# A nanobody against a spider mite cystatin domain

## The starting interface

The starting design was a nanobody modelled with its CDR2 and CDR3 loops against a cystatin domain-containing protein from spider mites (Tetranychidae).

Target sequence: MPMLCGGWGQTKDADDLTHRIVAQVKPELERKLNREFEQLSAVSYKSQIVNGTNYLIKAKASDDEHVHIRVHLPIRSEEASLVNHKDKVPPSDELEVF

Starting nanobody: QVQLVESGGGSVQAGGSLRLSCAASGNFSRIATLGWFRQAPGKEREGVAALIRGIGLTYYADSVKGRFTVSLDNAKNTVYLQMNSLKPEDTALYYCAATDRVPLFGPLSADDYDYWGQGTQVTVSA

Folding the sequences together gives this model.
Amino acid sequence: MPMLCGGWGQTKDADDLTHRIVAQVKPELERKLNREFEQLSAVSYKSQIVNGTNYLIKAKASDDEHVHIRVHLPIRSEEASLVNHKDKVPPSDELEVF
Amino acid sequence: QVQLVESGGGSVQAGGSLRLSCAASGNFSRIATLGWFRQAPGKEREGVAALIRGIGLTYYADSVKGRFTVSLDNAKNTVYLQMNSLKPEDTALYYCAATDRVPLFGPLSADDYDYWGQGTQVTVSA
Repeated sequence: MPMLCGGWGQTKDADDLTHRIVAQVKPELERKLNREFEQLSAVSYKSQIVNGTNYLIKAKASDDEHVHIRVHLPIRSEEASLVNHKDKVPPSDELEVF
Repeated sequence: QVQLVESGGGSVQAGGSLRLSCAASGNFSRIATLGWFRQAPGKEREGVAALIRGIGLTYYADSVKGRFTVSLDNAKNTVYLQMNSLKPEDTALYYCAATDRVPLFGPLSADDYDYWGQGTQVTVSA
């Protein structure tokens, strides 16, 4: 049986968990960008089962700007880690792994 | 330190409404999540409603969905629980709670909350 680690799922609409992940990591994202977001709301995501779960989340910051974030949630943990990010992403850009 | 003081409890007949208030004082700016919990005699404390500040996400126990509404007045540092269509099974001691975290798997889990009020009694008669 081949290893399935590293496979990313299809893009899904945001759910309760991804909304909470975005809310949880928002302060760290703001510190890294030296910005405050009046709005940062999950729109869609991809996930990857590893030792825990990796998330790639598209979040709306304004009508003209999305942010894509990569997050790791360790197995059985309540604390997600912001791994990487792209700001100032046009809303039309598709969510791609980075 | 955050201090929480509930008010607005009382007795009401089934079908009635009450609005609970929770006044917060101290270092409230750090608080990310606010919740309402209740405990009926002989039962475990259960989550009723929760609100994540900033983005305004709300969560409700299935037993109260459509009847209860949680809200926050940032100017007054006050959290409200509007309880409509009350039933005798809503009778309980109601607690306000707060934490500086955003719980991922259970914003209605008491274990995730650090600060608690003393509670206000709600009694709903048939």

Numbering runs sequentially along each chain, not by an antibody convention. No affinities were measured; all structures and outcomes were computed.

In CDR2, I52, L57 and Y59 rested along a target helix bearing D16, H19 and R20. In CDR3, V102 lay across the target's R20, A23 and Q24, and P107 also met R20. The binder's L104 and F105 reached between the helix, the target's strand residue L73 and its loop residue E78, while the binder's D112 sat near E78, an acid like itself. Each mutant was made from, and compared with, the best design so far.

## The CDR3 contact loop and its CDR2 flank

The first mutant, I52->L with G106->P, was a poorer predicted binder. I52 had lain against the target's R20 and G106 had grazed E78, but the mutant could not be placed reliably. Proline restricts the backbone and lacks an amide hydrogen, which may have disturbed CDR3, although the change in CDR2 could also have been responsible.

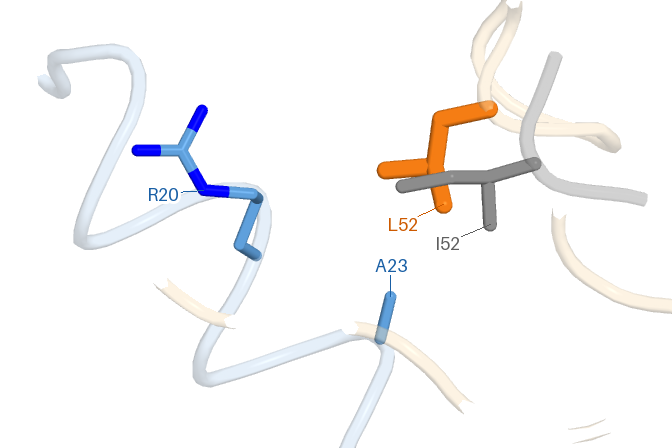
I52->L near target R20 and A23, with the old side chain gray, the new one orange and target residues blue. Only one of the repeated predictions is pictured each time, with dashes for its possible hydrogen bonds; the description keeps to bonds found in a majority of the models.

With L104->V alone, predicted affinity fell sharply, and no dependable binding mode emerged. Leucine had contacted the target's R20, I21, Q24, L73 and E78, while its backbone hydrogen-bonded to R20 and E78. Valine is also hydrophobic but is shorter, and probably could not span this site.

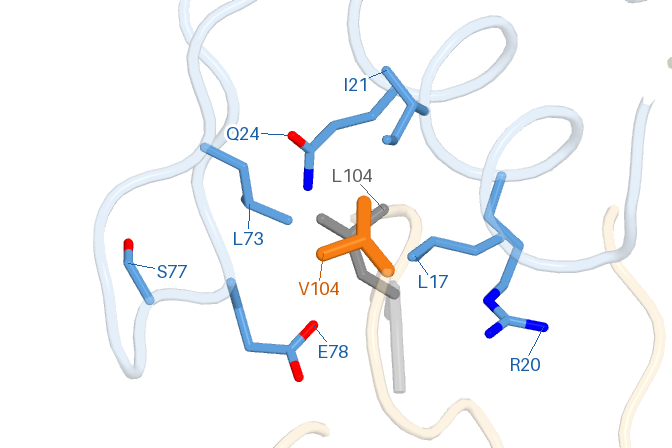
L104->V among target L17, R20, I21, Q24, L73 and E78.

Combining V102->A and P107->Q produced a large predicted loss. Both original residues had covered the target's R20, and V102 also touched A23 and Q24. The mutant's position was uncertain, but trimming one side chain and making the other polar plausibly removed nonpolar cover from the helix.

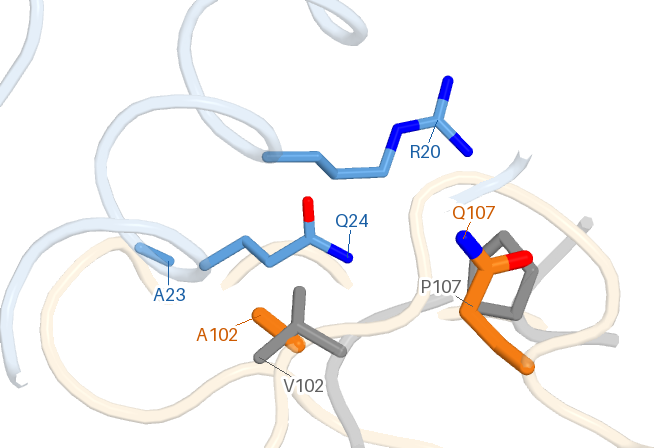
V102->A and P107->Q beside target R20, A23 and Q24.

The mutant carrying Y59->R and L104->Y scored far below the starting design and lacked a trustworthy pose. Y59 had contacted the target's D16 and R20, hydrogen-bonding to the latter. An arginine there might have been repelled by R20, and tyrosine might have crowded the site held by L104; the pairing could not distinguish these effects.

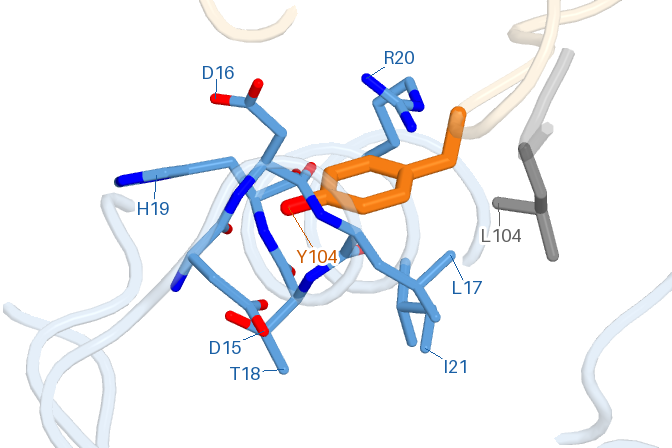
L104->Y laid onto the earlier design's pose, near target D16, L17, R20 and I21.

Predicted affinity also decreased greatly with V102->N and L104->E. Two hydrophobic contacts with the target helix were exchanged for polar groups, and the complex could no longer be modelled with confidence. Glutamate seemed especially ill suited, since it would bring a negative charge beside the target's I21, L73 and acidic E78.

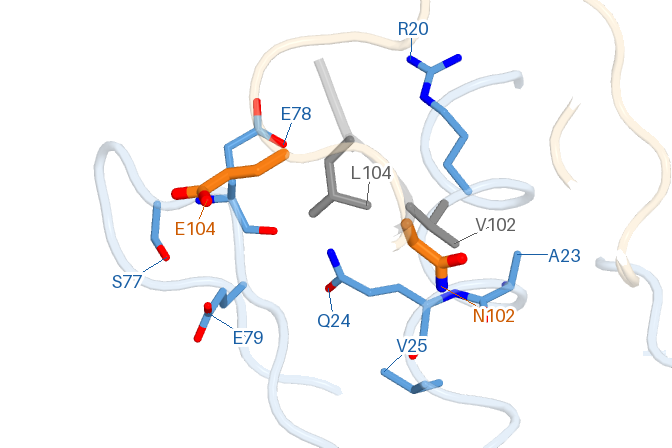
V102->N and L104->E laid onto the earlier design's pose, near target R20, A23, Q24 and E78.

P107->L gave a better predicted binder. Like proline, leucine lay against the target's R20, whose long aliphatic stem offers a surface for nonpolar packing. Elsewhere, the binder's I55 gained contact with target A23 and L104 with target L17, although Y59 lost its hydrogen bond to R20. The more flexible residue may have let both loops settle against the helix. This mutant became the best design so far.

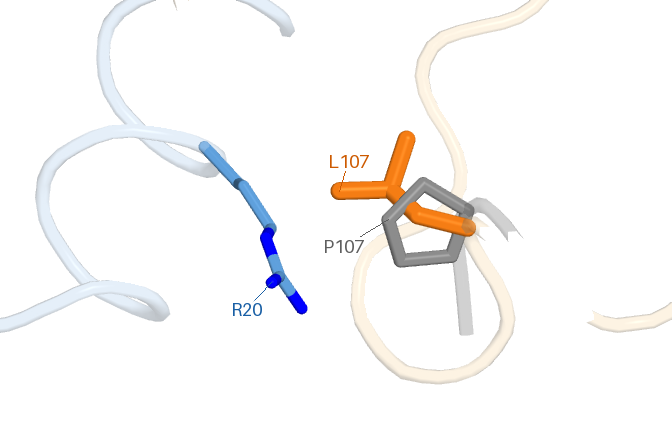
P107->L beside target R20.

## The groove between the helix and L73

Adding P103->A and L104->V lowered predicted affinity. Alanine, like proline, only skimmed the target's R20 and E78. Valine kept the backbone hydrogen bonds and the contacts with target I21 and L73, but gave up packing against L17, R20, Q24 and E78. The binder's I55 and L107 also lost helix contacts, though L57 reached target D16. This pattern supported the inference that valine was too short.

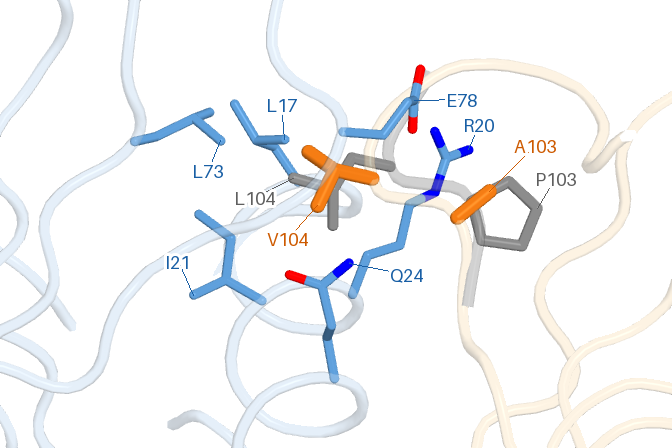
P103->A and L104->V near target L17, R20, I21, Q24, L73 and E78.

On its own, L104->Y made a much poorer predicted binder, for which no convincing pose was found. This substitution was therefore damaging even without a change at the binder's Y59. A rigid ring tipped with a hydroxyl was probably too bulky or too polar for the space leucine filled among target L17, I21 and L73.

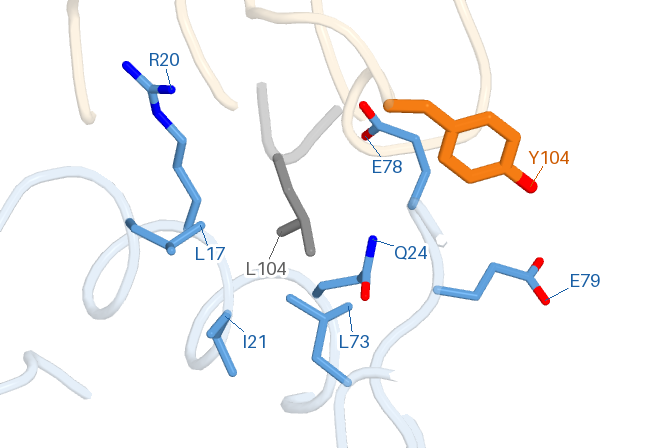
L104->Y laid onto the earlier design's pose, among target L17, R20, I21, Q24, L73 and E78.

The mutant with V102->Y and P103->M scored below the best design so far. Tyrosine retained the contacts with target A23 and Q24, including the backbone hydrogen bond, but no longer covered R20. Methionine, like proline, made only glancing contact. The binder's I55 left target A23 while L57 gained D16, suggesting that the larger residues had shifted the nanobody along the helix.

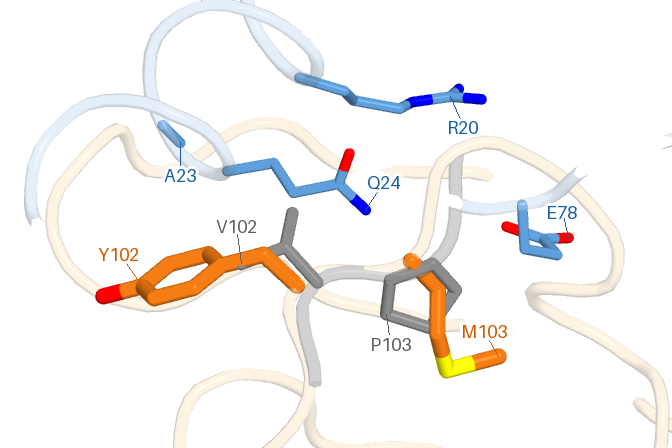
V102->Y and P103->M near target R20, A23, Q24 and E78.

A large predicted loss followed L104->R, and the binding mode became unclear. Although the target's E78 offered a possible salt bridge, leucine's neighbours also included hydrophobic residues and the positive R20. Placing a long, charged side chain there probably cost more than an ion pair could repay.

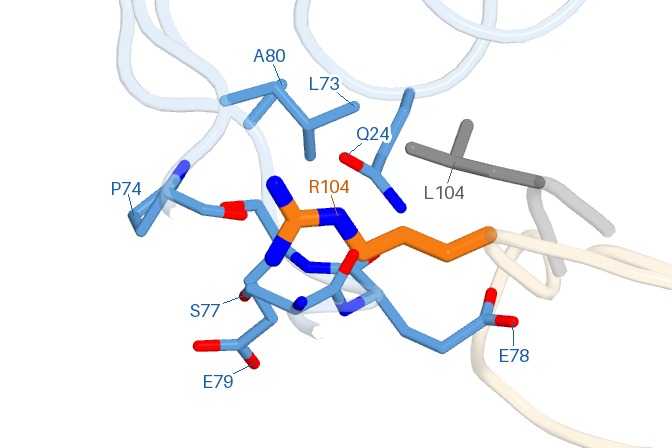
L104->R laid onto the earlier design's pose, near target Q24, L73, S77 and E78.

## The helix face and neighbouring CDR3 contacts

When L57->F was paired with V102->A, predicted affinity fell steeply. L57 had rested on the target's H19, and V102 on R20, A23 and Q24; the mutant had no reliable placement. Alanine at 102 had now appeared in two heavy predicted losses, consistent with a need for valine's bulk, but it was never tested alone.

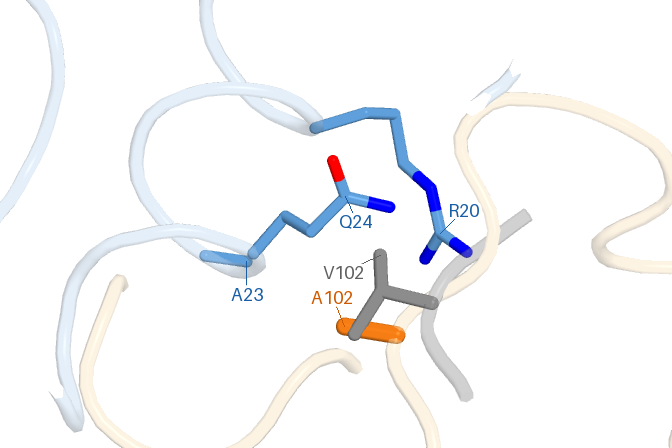
V102->A beside target R20, A23 and Q24.

Y59->F together with F105->L scored far below the best design so far, again without a dependable pose. By this stage Y59 only brushed the target, whereas F105 lay against target L17, L73 and E78. Loss of the broad aromatic surface was thus the likelier cause, although the missing tyrosine hydroxyl could not be excluded.

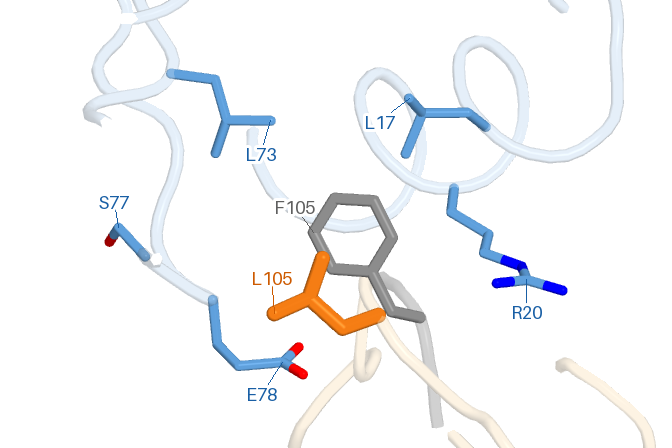
F105->L near target L17, R20, L73, S77 and E78.

The combination of I52->Y and L104->Y caused a large decrease in predicted affinity and left the pose unresolved. I52 had been at the margin of the target's R20 and A23, and L104 at the centre of the interface. Since L104->Y had done comparable damage alone, little could be learned about position 52.

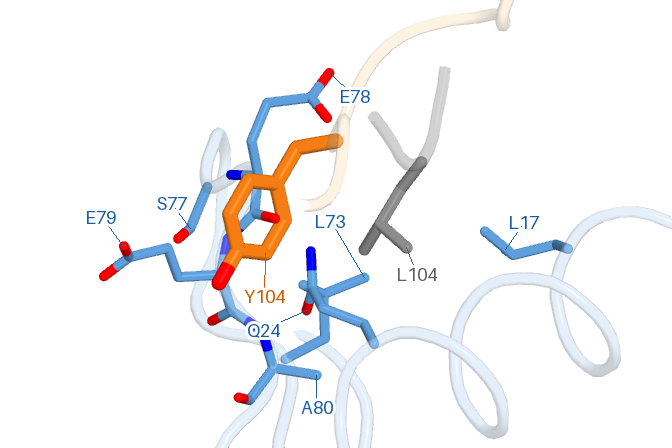
L104->Y laid onto the earlier design's pose, near target L17, Q24, L73 and E78.

## The interface rim and the E78 loop

Predicted affinity rose with L57->M and D112->K. Methionine preserved leucine's contact with the target's H19. Aspartate had by then lacked a steady partner, but lysine formed a salt bridge with target E78, and the binder's Y59 recovered its hydrogen bond to target R20. The ion pair or methionine's flexible fit could have contributed, and both substitutions were carried forward.

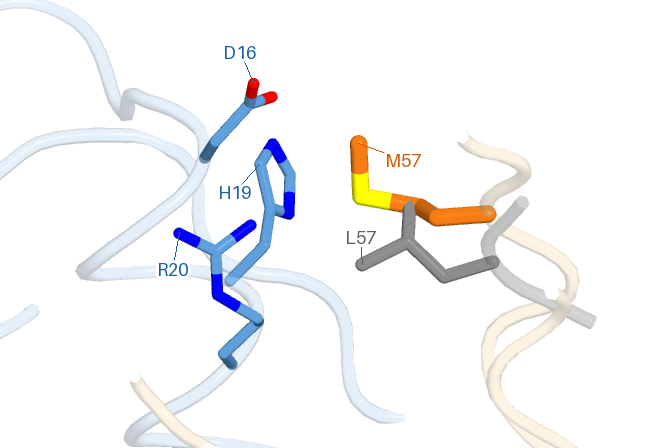
L57->M beside target D16, H19 and R20.

R53->K and P103->L brought a further predicted gain and were retained. Neither arginine nor lysine at 53 engaged the target consistently. At 103, proline's glancing contact gave way to a backbone hydrogen bond with target R20. A subtle change in loop shape may have helped, but simply removing proline was an incomplete explanation, since alanine and methionine had not formed that bond.

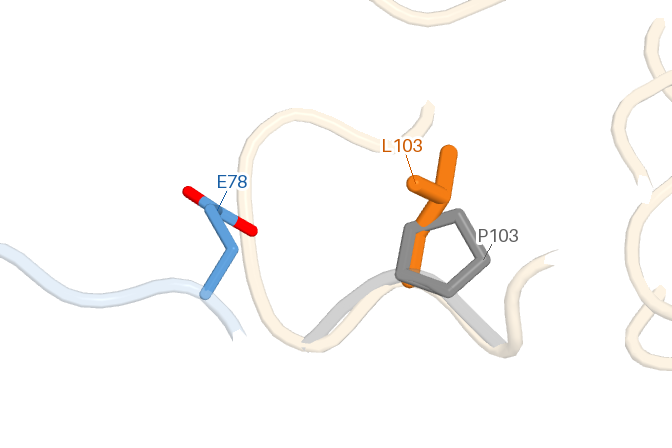
P103->L near target E78.

T99->V left predicted affinity essentially unchanged. Neither threonine nor the similarly shaped valine made lasting contact with the target, so exchanging a hydroxyl for a methyl group apparently mattered little in this part of CDR3. Threonine was kept.

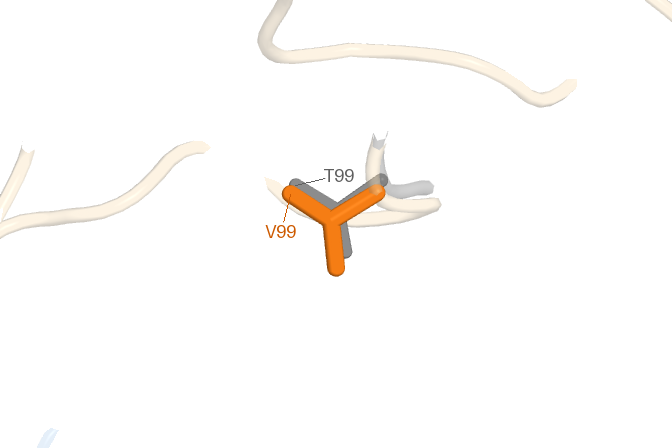
T99->V, with no target residue close enough to be drawn.

The mutant bearing S109->A and K112->E scored above the best design so far and replaced it. Position 109 had no steady target contact in either form, while glutamate at 112 traded the salt bridge for a like charge near target E78. Meanwhile, the binder's L103 packed against E78 and the G106 backbone hydrogen-bonded to it, although L103 lost its bond to target R20 and L104 its contact with L17. The charge reversal did not explain the gain; a better fit of CDR3 around E78 may have outweighed it.

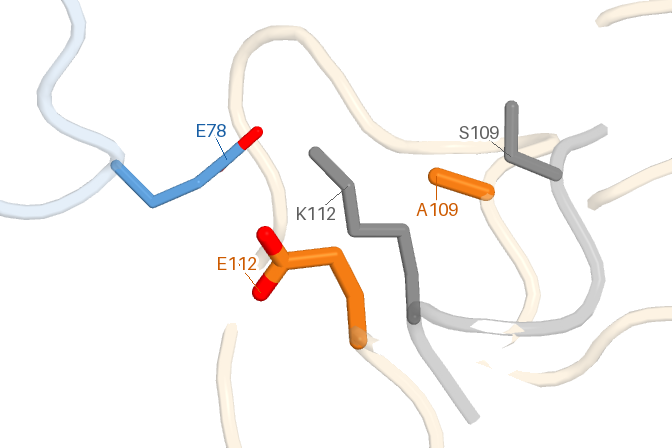
S109->A and K112->E near target E78.

F105->Q with G106->R scored about level with the best design so far and was not adopted. Glutamine surrendered the ring's packing against target L17, L73 and E78 but hydrogen-bonded to the backbone of S77. Arginine added packing against E78, both positions kept their backbone bonds to it, and the binder's E112 no longer sat close to that acid. These changes may have compensated for the missing ring.

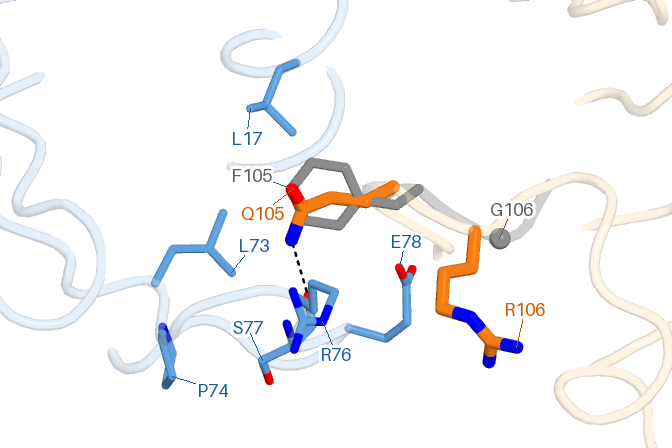
F105->Q and G106->R near target L17, L73, S77 and E78.

With I55->T and F105->H, predicted affinity decreased. I55 had covered the target's H19, R20 and A23, whereas threonine only grazed A23. Histidine kept the L17 contact and the backbone bond to E78 but lost packing against L73 and E78. Both smaller, more polar residues gave up surface without gaining a partner, so either could account for the result.

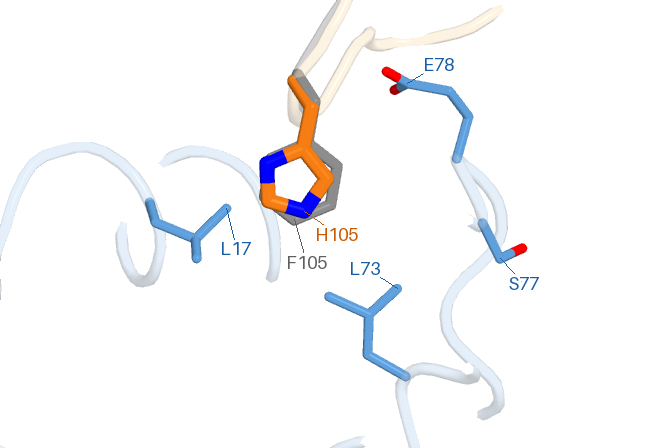
F105->H near target L17, L73, S77 and E78.

## What the target favoured

The best design overall carried R53->K, L57->M, P103->L, P107->L, S109->A and D112->E. It had a confidently modelled interface and was a far better predicted binder than the start.

Final nanobody: QVQLVESGGGSVQAGGSLRLSCAASGNFSRIATLGWFRQAPGKEREGVAALIKGIGMTYYADSVKGRFTVSLDNAKNTVYLQMNSLKPEDTALYYCAATDRVLLFGLLAADEYDYWGQGTQVTVSA

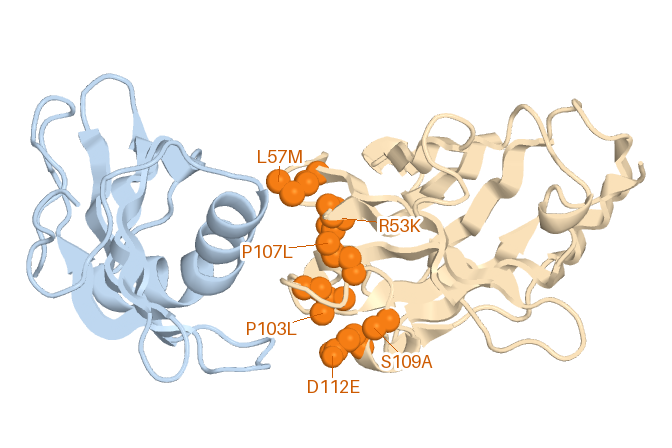
The final complex, with the target pale blue, the binder pale orange and side chains that differ from the start as orange spheres.

The predictions most clearly favoured leucine at binder position 104, packed between the target helix and L73, with backbone hydrogen bonds to R20 and E78. Shorter, aromatic and charged replacements all fared worse. They also favoured nonpolar cover along the helix: L107 on target R20, supported by a single substitution, and V102, I52, I55 and M57, whose support came from contacts and paired changes. Valine at 102 appeared preferable to smaller, polar or bulkier residues.

Around target E78, the preferred design used packing from L103 and F105 and backbone bonds from positions 104 to 106, while a salt bridge from 112 was dispensable. Phenylalanine at 105 was replaced without predicted loss only when new contacts accompanied the change. Overall, the predictions favoured well-fitted hydrophobic side chains and a CDR3 backbone able to hydrogen-bond to E78, and argued against altering L104 or giving up nonpolar contact without compensation.